# Fitting a nanobody to a DUF2294 protein

The target, a DUF2294 domain-containing protein from Actinomycetota: MAIADGPLDGEALLSAITDAMIGLHERYYHRPPVTAKCQLMGDDLLACVLGSVYTDVEKTLIEIERAPIVQDNRNAFQRAMEGRFISAVETLSGRAVVLFISSHNIGPDLEVELFFFADPP

The starting binder, a nanobody of 118 residues: QVQLVESGGGLVQPGGSLRLSCAASGFTFTNAYMNWYRQVPGQGLEWVTSINLSGETFYADSVKGRFTVSRDNPKSTVSLQMNSLKPEDTGVYYCMAIDLGIDVEKHWGQGTQVTVSS

Predicted starting complex, target first:
């Protein structure tokens, strides 16, 4: 028998999403974030904060005052990766994502990923 | 071919214990977030417990303190120790793996029956 929708719930869901975000970063940036925390705010907003995300090359560019290059590159990569982030969250939560917002900060070294869910049926 | 094979189900009296096992193959087990679900008669599918990649565990309120999940990465198995069983724990227990590879994928076992009855 096919069991189509076994949703994770509560802390288990947040743990799975956190692991997925770390894994996606490790796979595509070849370096996992050092810290990661995800939280569901209300019923419809998932917020993930990832810390210490920059590669050694990116850190060097920031040190020689080329931070805008790092920001542009991260923004382009996040746009390319958007589908994978959304797909992971939709698969784990069983809920459709209607809006994804991603932002990076140079100092402190933080990335914010926001996933806005569709209303429940 | 991905396979999850549950075992250890059976008939047990209220207050008794059972240990379920799930043997996994066909994917990288250490990349998998492992879960147990149950299908209780007359109800939908219910999440029971999870164990993440680093071994941190999570439990539904209805089983907390009575059930213990564990994983053995070298043997690619996840286990569920069920103590102080109640008639409401009766159901088909399914192992589910969330493969956290390139694309997040869920894999389900075929289930094992647990019956708690006098």
């Amino acid at each position: 028998m096919a069991i189509a929708d076994g949703p994770l719930d509560g802390e288990a869901l947040l743990s799975a999403i956190t692991d997925a975000m770390i894994g996606l970063h490790e796979r595509y940036y070849h370096r996992p974030p050092v810290t990661a925390k995800c939280q569901l705010m209300g019923d419809d907003l998932l917020a993930c904060v990832l810390g210490s995300v920059y590669t050694d090359v990116e850190k060097t560019l920031i040190e020689i005052e080329r931070a805008p290059i790092v920001q542009d590159n991260r923004n382009a990569f996040q746009r390319a990766m958007e589908g994978r982030f959304i797909s992971a969250v939709e698969t784990l939560s069983g809920r459709a994502v209607v809006l994804f917002i991603s932002s990076h900060n140079i100092g402190p070294d933080l990335e914010v990923e926001l996933f806005f869910f569709a209303d429940p049926p | 071919q991905v396979q999850l094979v549950e075992s250890g189900g059976g008939l047990v009296q209220p207050g008794g214990s059972l240990r379920l096992s799930c043997a996994a193959s066909g994917f990288t087990f250490t990349n998998a977030y492992m879960n147990w679900y149950r299908q209780v008669p007359g109800q939908g599918l219910e999440w029971v417990t999870s164990i993440n990649l680093s071994g941190e565990t999570f439990y539904a309120d209805s089983v907390k303190g009575r059930f213990t999940v564990s994983r053995d990465n070298p043997k690619s198995t996840v286990s569920l120790q069920m103590n102080s069983l109640k008639p409401e724990d009766t159901g088909v227990y399914y192992c589910m793996a969330i493969d956290l590879g390139i694309d997040v994928e869920k894999h389900w076992g075929q289930g094992t029956q647990v019956t708690v009855s006098s």

Each chain is numbered sequentially, so nanobody positions follow no antibody numbering scheme. All structures and binding effects here are a prediction model's estimates, not measurements.

The site is mostly helical. It includes target residues Glu11, Ala12, Ser15, Ala16, Asp19, Ala20 and Arg27 in one stretch, Ala88, Thr91 and Leu92 in another, and Pro7 and Leu8 in a loop. The nanobody meets it with its binding loops, CDR1, CDR2 and CDR3, and part of its framework. Each round makes a replacement in the working design, the best binder so far.

## Round 1: I102M

Problem: Binder Ile102, in CDR3, packs against target Arg27. How is I102M predicted to fare compared with the starting design?

Solution: Far better, and it becomes the working design. Met102 lies against both Arg27 and Arg84 of the target, and the backbones of binder Leu100 and Gly101 now hydrogen-bond to Arg27. Binder Lys106 shifts from target Thr91 toward Gly6. The gain may owe more to how the whole loop settles than to any one methionine contact.

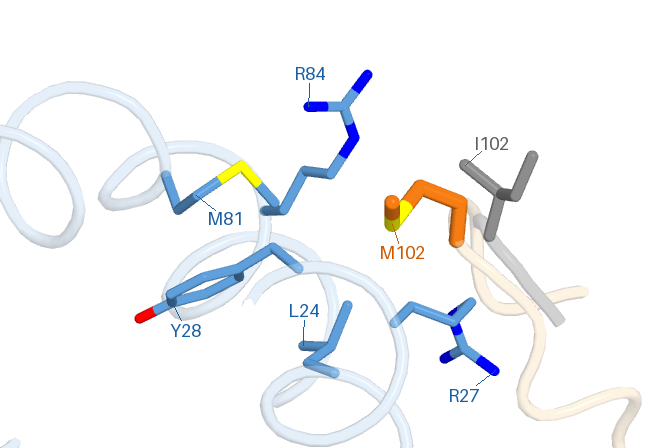
Close-up of I102M near target Arg27 and Arg84, with the old side chain gray, the new one orange and target residues blue. Here and below, any dashes link polar atoms that lie close in one sampled model; the text counts only contacts that most of the models share.

## Round 2: K106Y

Problem: Binder Lys106, in CDR3, hydrogen-bonds to the backbone of target Asp5 and Gly6. Is predicted binding preserved, improved or reduced following K106Y?

Solution: Improved, so Tyr106 is carried forward. It packs on target Pro7 and Thr91 and hydrogen-bonds to the Thr91 backbone. Binder Tyr37 loses its contact with target Gly6, and binder Trp108 its hydrogen bond to target Ile3. A firm ring that both packs and bonds is probably worth more than these links to the target's N-terminal end.

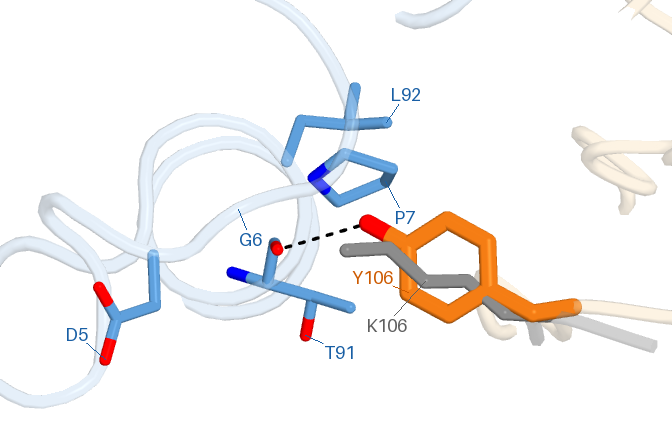
Close-up of K106Y with target Asp5, Gly6, Pro7, Thr91 and Leu92.

## Round 3: L53V

Problem: Binder Leu53, in CDR2, rests on target Asp19 and hydrogen-bonds to it through its own backbone. Claim: the L53V variant and the working design are predicted to bind about equally. True or false?

Solution: True, and Leu53 stays. Valine keeps both interactions. A backbone bond needs no particular side chain, and a shorter nonpolar group apparently covers Asp19 well enough.

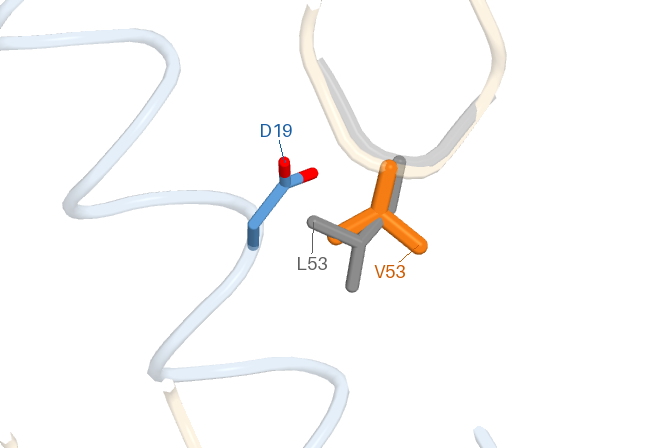
Close-up of L53V with target Asp19.

## Round 4: F58Y

Problem: Binder Phe58, in CDR2, covers target Glu11, Ala12 and Ser15. What is the predicted verdict on F58Y: tighter, looser or the same binding?

Solution: Looser, so Phe58 remains. Tyrosine covers the same residues and adds a hydrogen bond to Ser15, so the contacts alone do not explain the decline. Possibly the new bond fails to repay the cost of pulling the hydroxyl away from water.

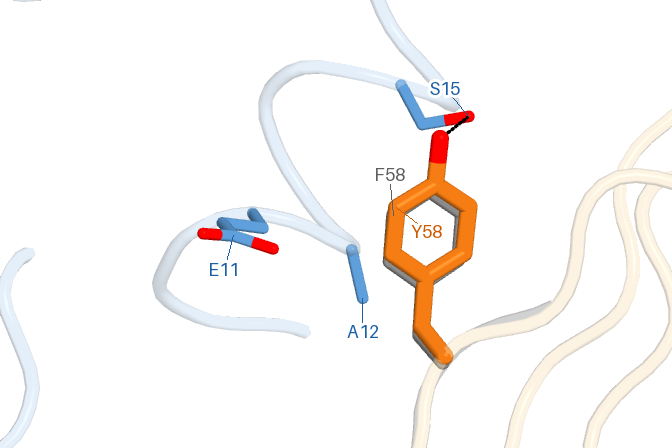
Close-up of F58Y with target Glu11, Ala12 and Ser15.

## Round 5: N52K

Problem: Binder Asn52, in CDR2, hydrogen-bonds to target Ser15. Where does N52K stand relative to the working design in predicted binding?

Solution: Far behind, and it is dropped. Lysine still bonds to Ser15 and forms a salt bridge with target Asp19. However, binder Leu53 loses its hold on Asp19, and binder Leu100 leaves target Ala20. The long, charged side chain seems to win its salt bridge by displacing more useful neighbours.

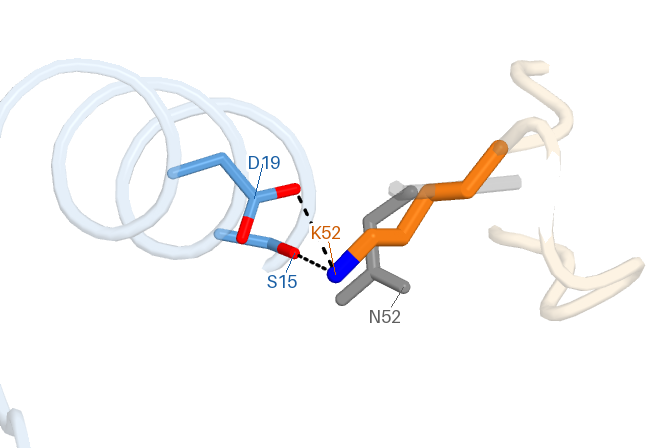
Close-up of N52K with target Ser15 and Asp19.

## Round 6: S50D

Problem: Binder Ser50, in CDR2, only grazes target Leu8 and Ala12. Would S50D be expected to beat the working design?

Solution: Probably not; it is predicted to fall far short and is discarded. Aspartate merely brushes Leu8. Binder Tyr33 trades its hydrogen bond to target Ala12 for others further along the helix, and binder Asn52 lets go of target Ser15. A partnerless charge beside a nonpolar patch likely disturbs the surrounding fit.

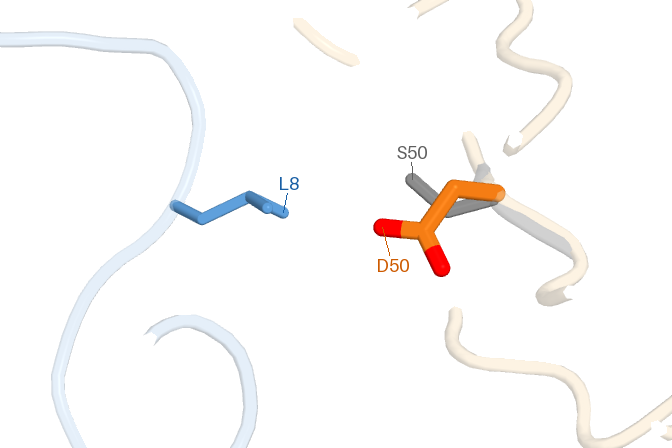
Close-up of S50D with target Leu8, the earlier binder overlaid on the variant.

## Round 7: L53E

Problem: Binder Leu53 still lies on target Asp19, with its backbone bonded to that residue. How does L53E fare in the prediction?

Solution: Far worse, so leucine is kept. The variant has no reliable modelled placement on the target, leaving no new contacts to interpret. Since valine is tolerated here, repulsion between glutamate and Asp19 is a plausible cause.

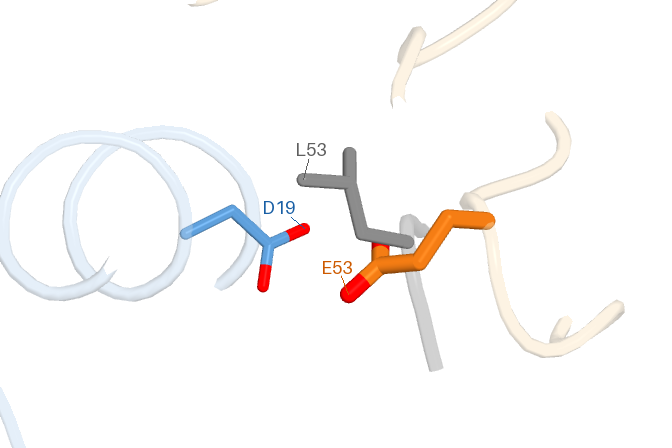
Close-up of L53E with target Asp19.

## Round 8: F58N

Problem: The ring of binder Phe58 sits over target Glu11, Ala12 and Ser15. Does F58N preserve, improve or reduce predicted binding?

Solution: It greatly reduces it, and the working design is unchanged. The nanobody takes up a different position, in which Asn58 has no consistent contact with the target. A short polar side chain probably cannot supply the nonpolar cover that helps seat CDR2 on the helix.

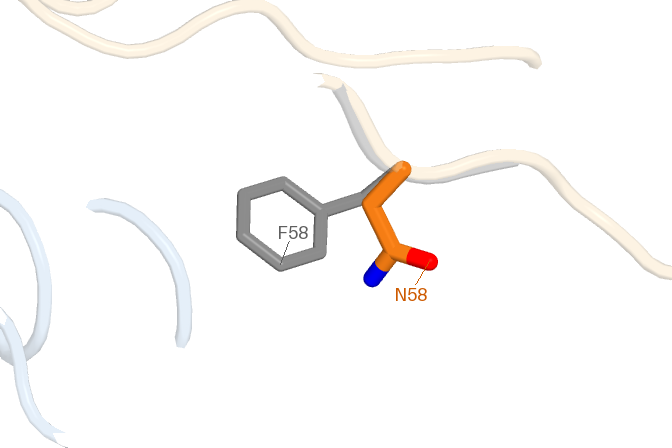
Close-up of F58N, with the earlier binder overlaid and no target residues drawn.

## Round 9: G101W

Problem: Binder Gly101, in CDR3, hydrogen-bonds through its backbone to target Arg27. Claim: G101W leaves predicted binding about where it is. True or false?

Solution: True, and Gly101 stays. Tryptophan makes only glancing contact with Arg27, and binder Met102 comes off target Arg84. The position seems to have room for bulk but little for a large ring to grip.

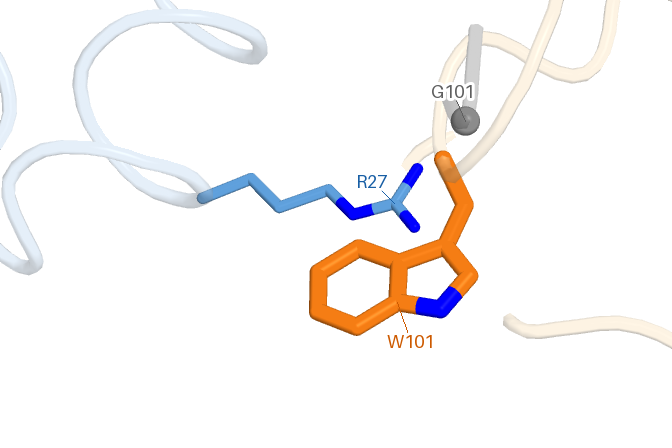
Close-up of G101W with target Arg27.

## Round 10: Y33Q

Problem: Binder Tyr33, in CDR1, packs against target Leu8, Ala12, Ser15 and Ala16 and hydrogen-bonds to the Ala12 backbone. Is binding predicted to be tighter, looser or the same with Y33Q?

Solution: Looser, so it is set aside. Glutamine keeps the hydrogen bond but packs only on Ala16, and binder Leu100 loses target Ala20. This suggests that the broad face of the ring matters more than the bond.

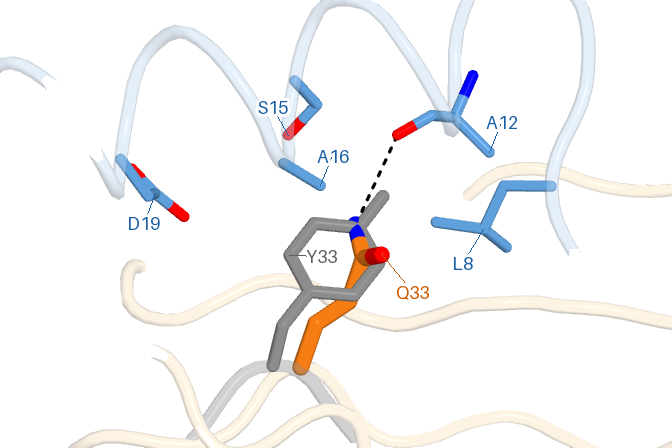
Close-up of Y33Q with target Leu8, Ala12, Ser15, Ala16 and Asp19.

## Round 11: F58M

Problem: Binder Phe58 remains against target Glu11, Ala12 and Ser15. Where does the prediction place F58M relative to the working design?

Solution: Level with it, so phenylalanine stays. Methionine covers the same patch. Binder Tyr33 takes over from Asn52 in bonding to target Ser15, and the backbone of binder Met102 bonds to target Arg84. Taken with the tyrosine and asparagine results, position 58 appears to need a sizeable nonpolar group, aromatic or not.

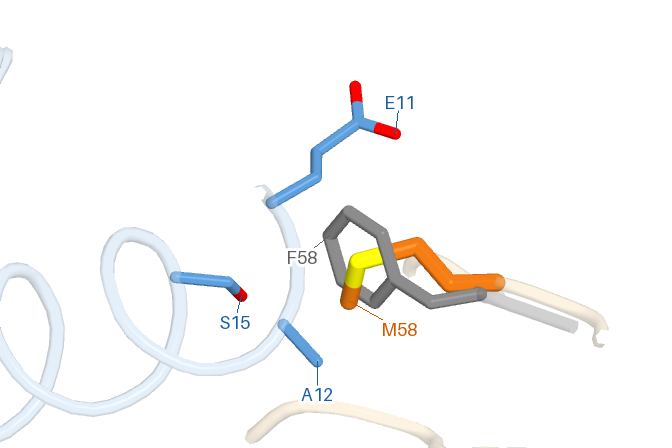
Close-up of F58M with target Glu11, Ala12 and Ser15.

## Round 12: I98L

Problem: Binder Ile98, in CDR3, packs against target Leu8 and Leu92. If I98L were built, would it be expected to outdo the working design?

Solution: Probably not; it is predicted to bind less well and is not kept. Leucine touches the same residues, but binder Tyr33 shifts its hydrogen bonding from target Ala12 to Ser15 and Ala16. Binder Leu53 also loses its bond to target Asp19, and binder Leu100 its contact with target Ala20. Moving the side chain's branch point may be enough to unsettle this fit.

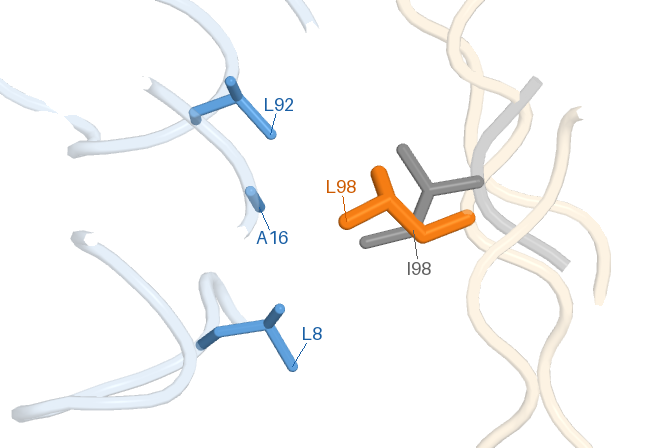
Close-up of I98L with target Leu8, Ala16 and Leu92.

## Round 13: I98T

Problem: Binder Ile98 still spans target Leu8 and Leu92. How is I98T predicted to compare with the working design?

Solution: It fares far worse, and isoleucine is retained. Threonine loses Leu8 and scarcely reaches Leu92. Binder Tyr33 shifts as it does with I98L, and binder Leu53 again loses its bond to target Asp19. Threonine branches like isoleucine but is smaller and polar, so this spot seems to demand nonpolar volume as well as shape.

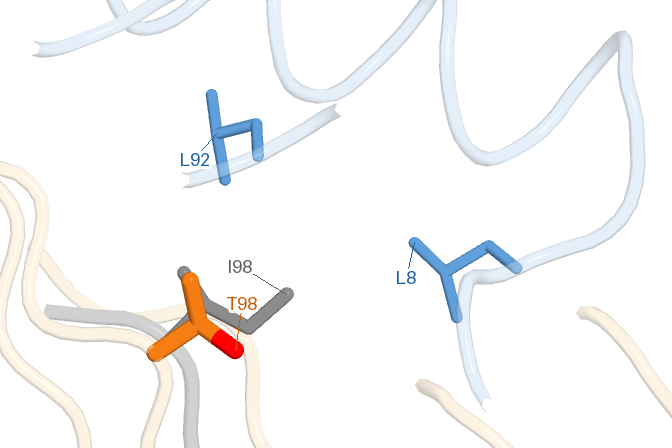
Close-up of I98T with target Leu8 and Leu92.

## Round 14: M102V

Problem: Binder Met102 lies against target Arg27 and Arg84. Is predicted binding preserved, improved or reduced after M102V?

Solution: Preserved, and Met102 stays. Valine only skims Arg27, so methionine's reach to Arg84 appears dispensable in this design. The contacts do not explain why valine matches methionine when isoleucine trails it so far in round 1, although that comparison predates Tyr106.

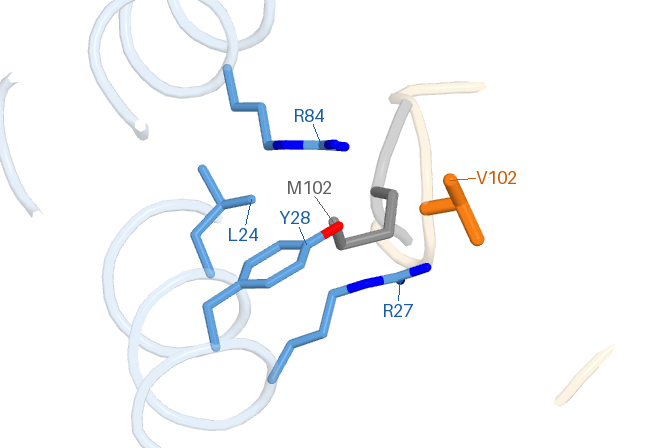
Close-up of M102V with target Leu24, Arg27, Tyr28 and Arg84.

## Round 15: L100R

Problem: Binder Leu100, in CDR3, packs on target Asp19, Ala20 and Leu92, and its backbone bonds to target Arg27. Claim: the L100R variant and the working design are predicted to bind about equally. True or false?

Solution: False; the variant is predicted to bind far worse and is dropped. No dependable arrangement of the complex emerges. Arginine might look like a partner for Asp19, but it probably forces a long, charged group into a largely nonpolar space.

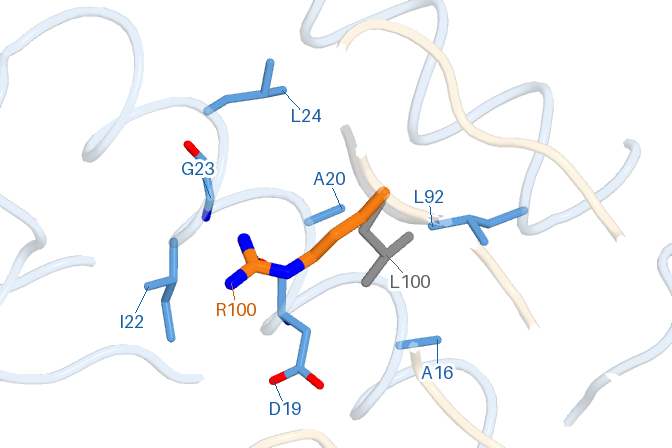
Close-up of L100R with target Ala16, Asp19, Ala20, Leu24 and Leu92.

## Round 16: N35M

Problem: Binder Asn35, in CDR1, lightly touches target Leu8. What is the verdict on predicted binding for N35M: tighter, looser or the same?

Solution: Much looser, so Asn35 remains. The modelled position of the nanobody becomes uncertain, and contacts offer no explanation. Methionine may be too long for the space, or asparagine may help support the binder's own loops.

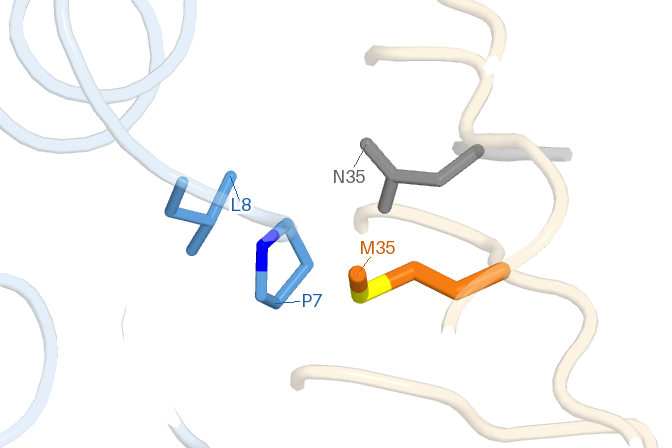
Close-up of N35M with target Pro7 and Leu8.

## Round 17: Y33F

Problem: Binder Tyr33 covers target Leu8, Ala12, Ser15 and Ala16, with a hydrogen bond to the Ala12 backbone. Where does Y33F stand against the working design in predicted binding?

Solution: Ahead, and it becomes the working design. Phenylalanine keeps the packing and gives up the hydrogen bond. Glutamine does the reverse and falls behind, so the ring seems to be what counts. Burying the hydroxyl probably costs more than its bond returns.

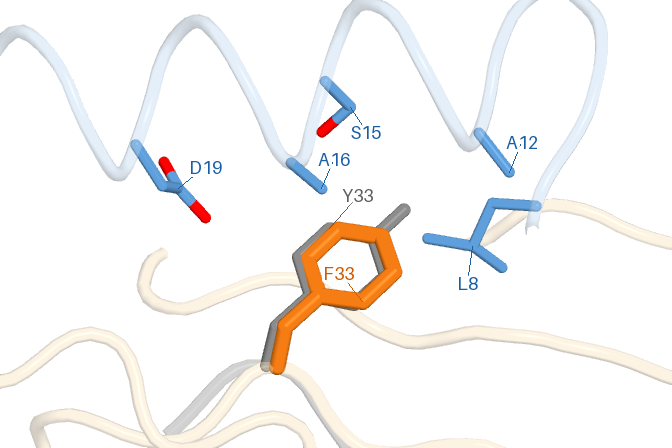
Close-up of Y33F with target Leu8, Ala12, Ser15, Ala16 and Asp19.

## The final design

The best design carries Y33F+I102M+K106Y. It is predicted to bind far better than the start, and its interface is modelled with confidence.

Its sequence: QVQLVESGGGLVQPGGSLRLSCAASGFTFTNAFMNWYRQVPGQGLEWVTSINLSGETFYADSVKGRFTVSRDNPKSTVSLQMNSLKPEDTGVYYCMAIDLGMDVEYHWGQGTQVTVSS

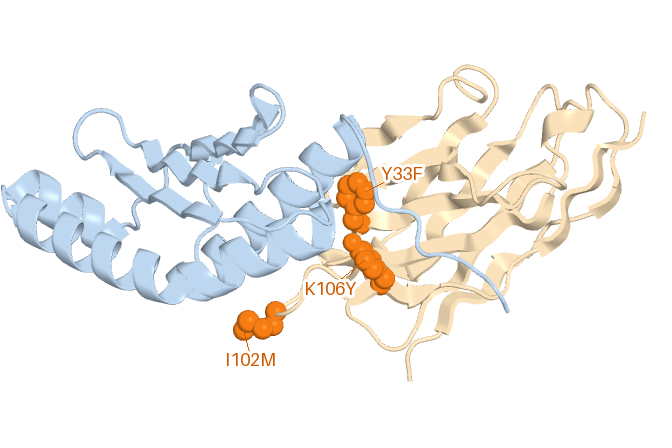
The whole final complex, with the target pale blue, the binder pale orange and side chains that differ from the start as orange spheres.

## What this target wants

The predictions favor close nonpolar packing around target Leu8, Ala12, Ala16, Ala20 and Leu92. On the binder, that means a plain aromatic ring at 33, isoleucine at 98, leucine at 100, and phenylalanine or methionine at 58. Binder Trp47 and Val104 add packing but are never varied.

Around that core, the predictions favor asparagine at binder position 52 for target Ser15, leucine or valine at 53 for target Asp19, and tyrosine at 106 for target Thr91. Near target Arg27 and Arg84 there is more freedom: binder position 101 accepts tryptophan, and 102 takes methionine or valine. Binder Asp103, also never varied, forms a salt bridge with target Arg84 in the final model.

The predictions disfavor the charges tried at binder positions 50, 52, 53 and 100, polar side chains at 33, 58 and 98, and methionine in place of the lightly engaged Asn35. On this surface, an extra hydrogen bond or salt bridge is no guarantee of better predicted binding, especially when it disturbs the neighbouring packing.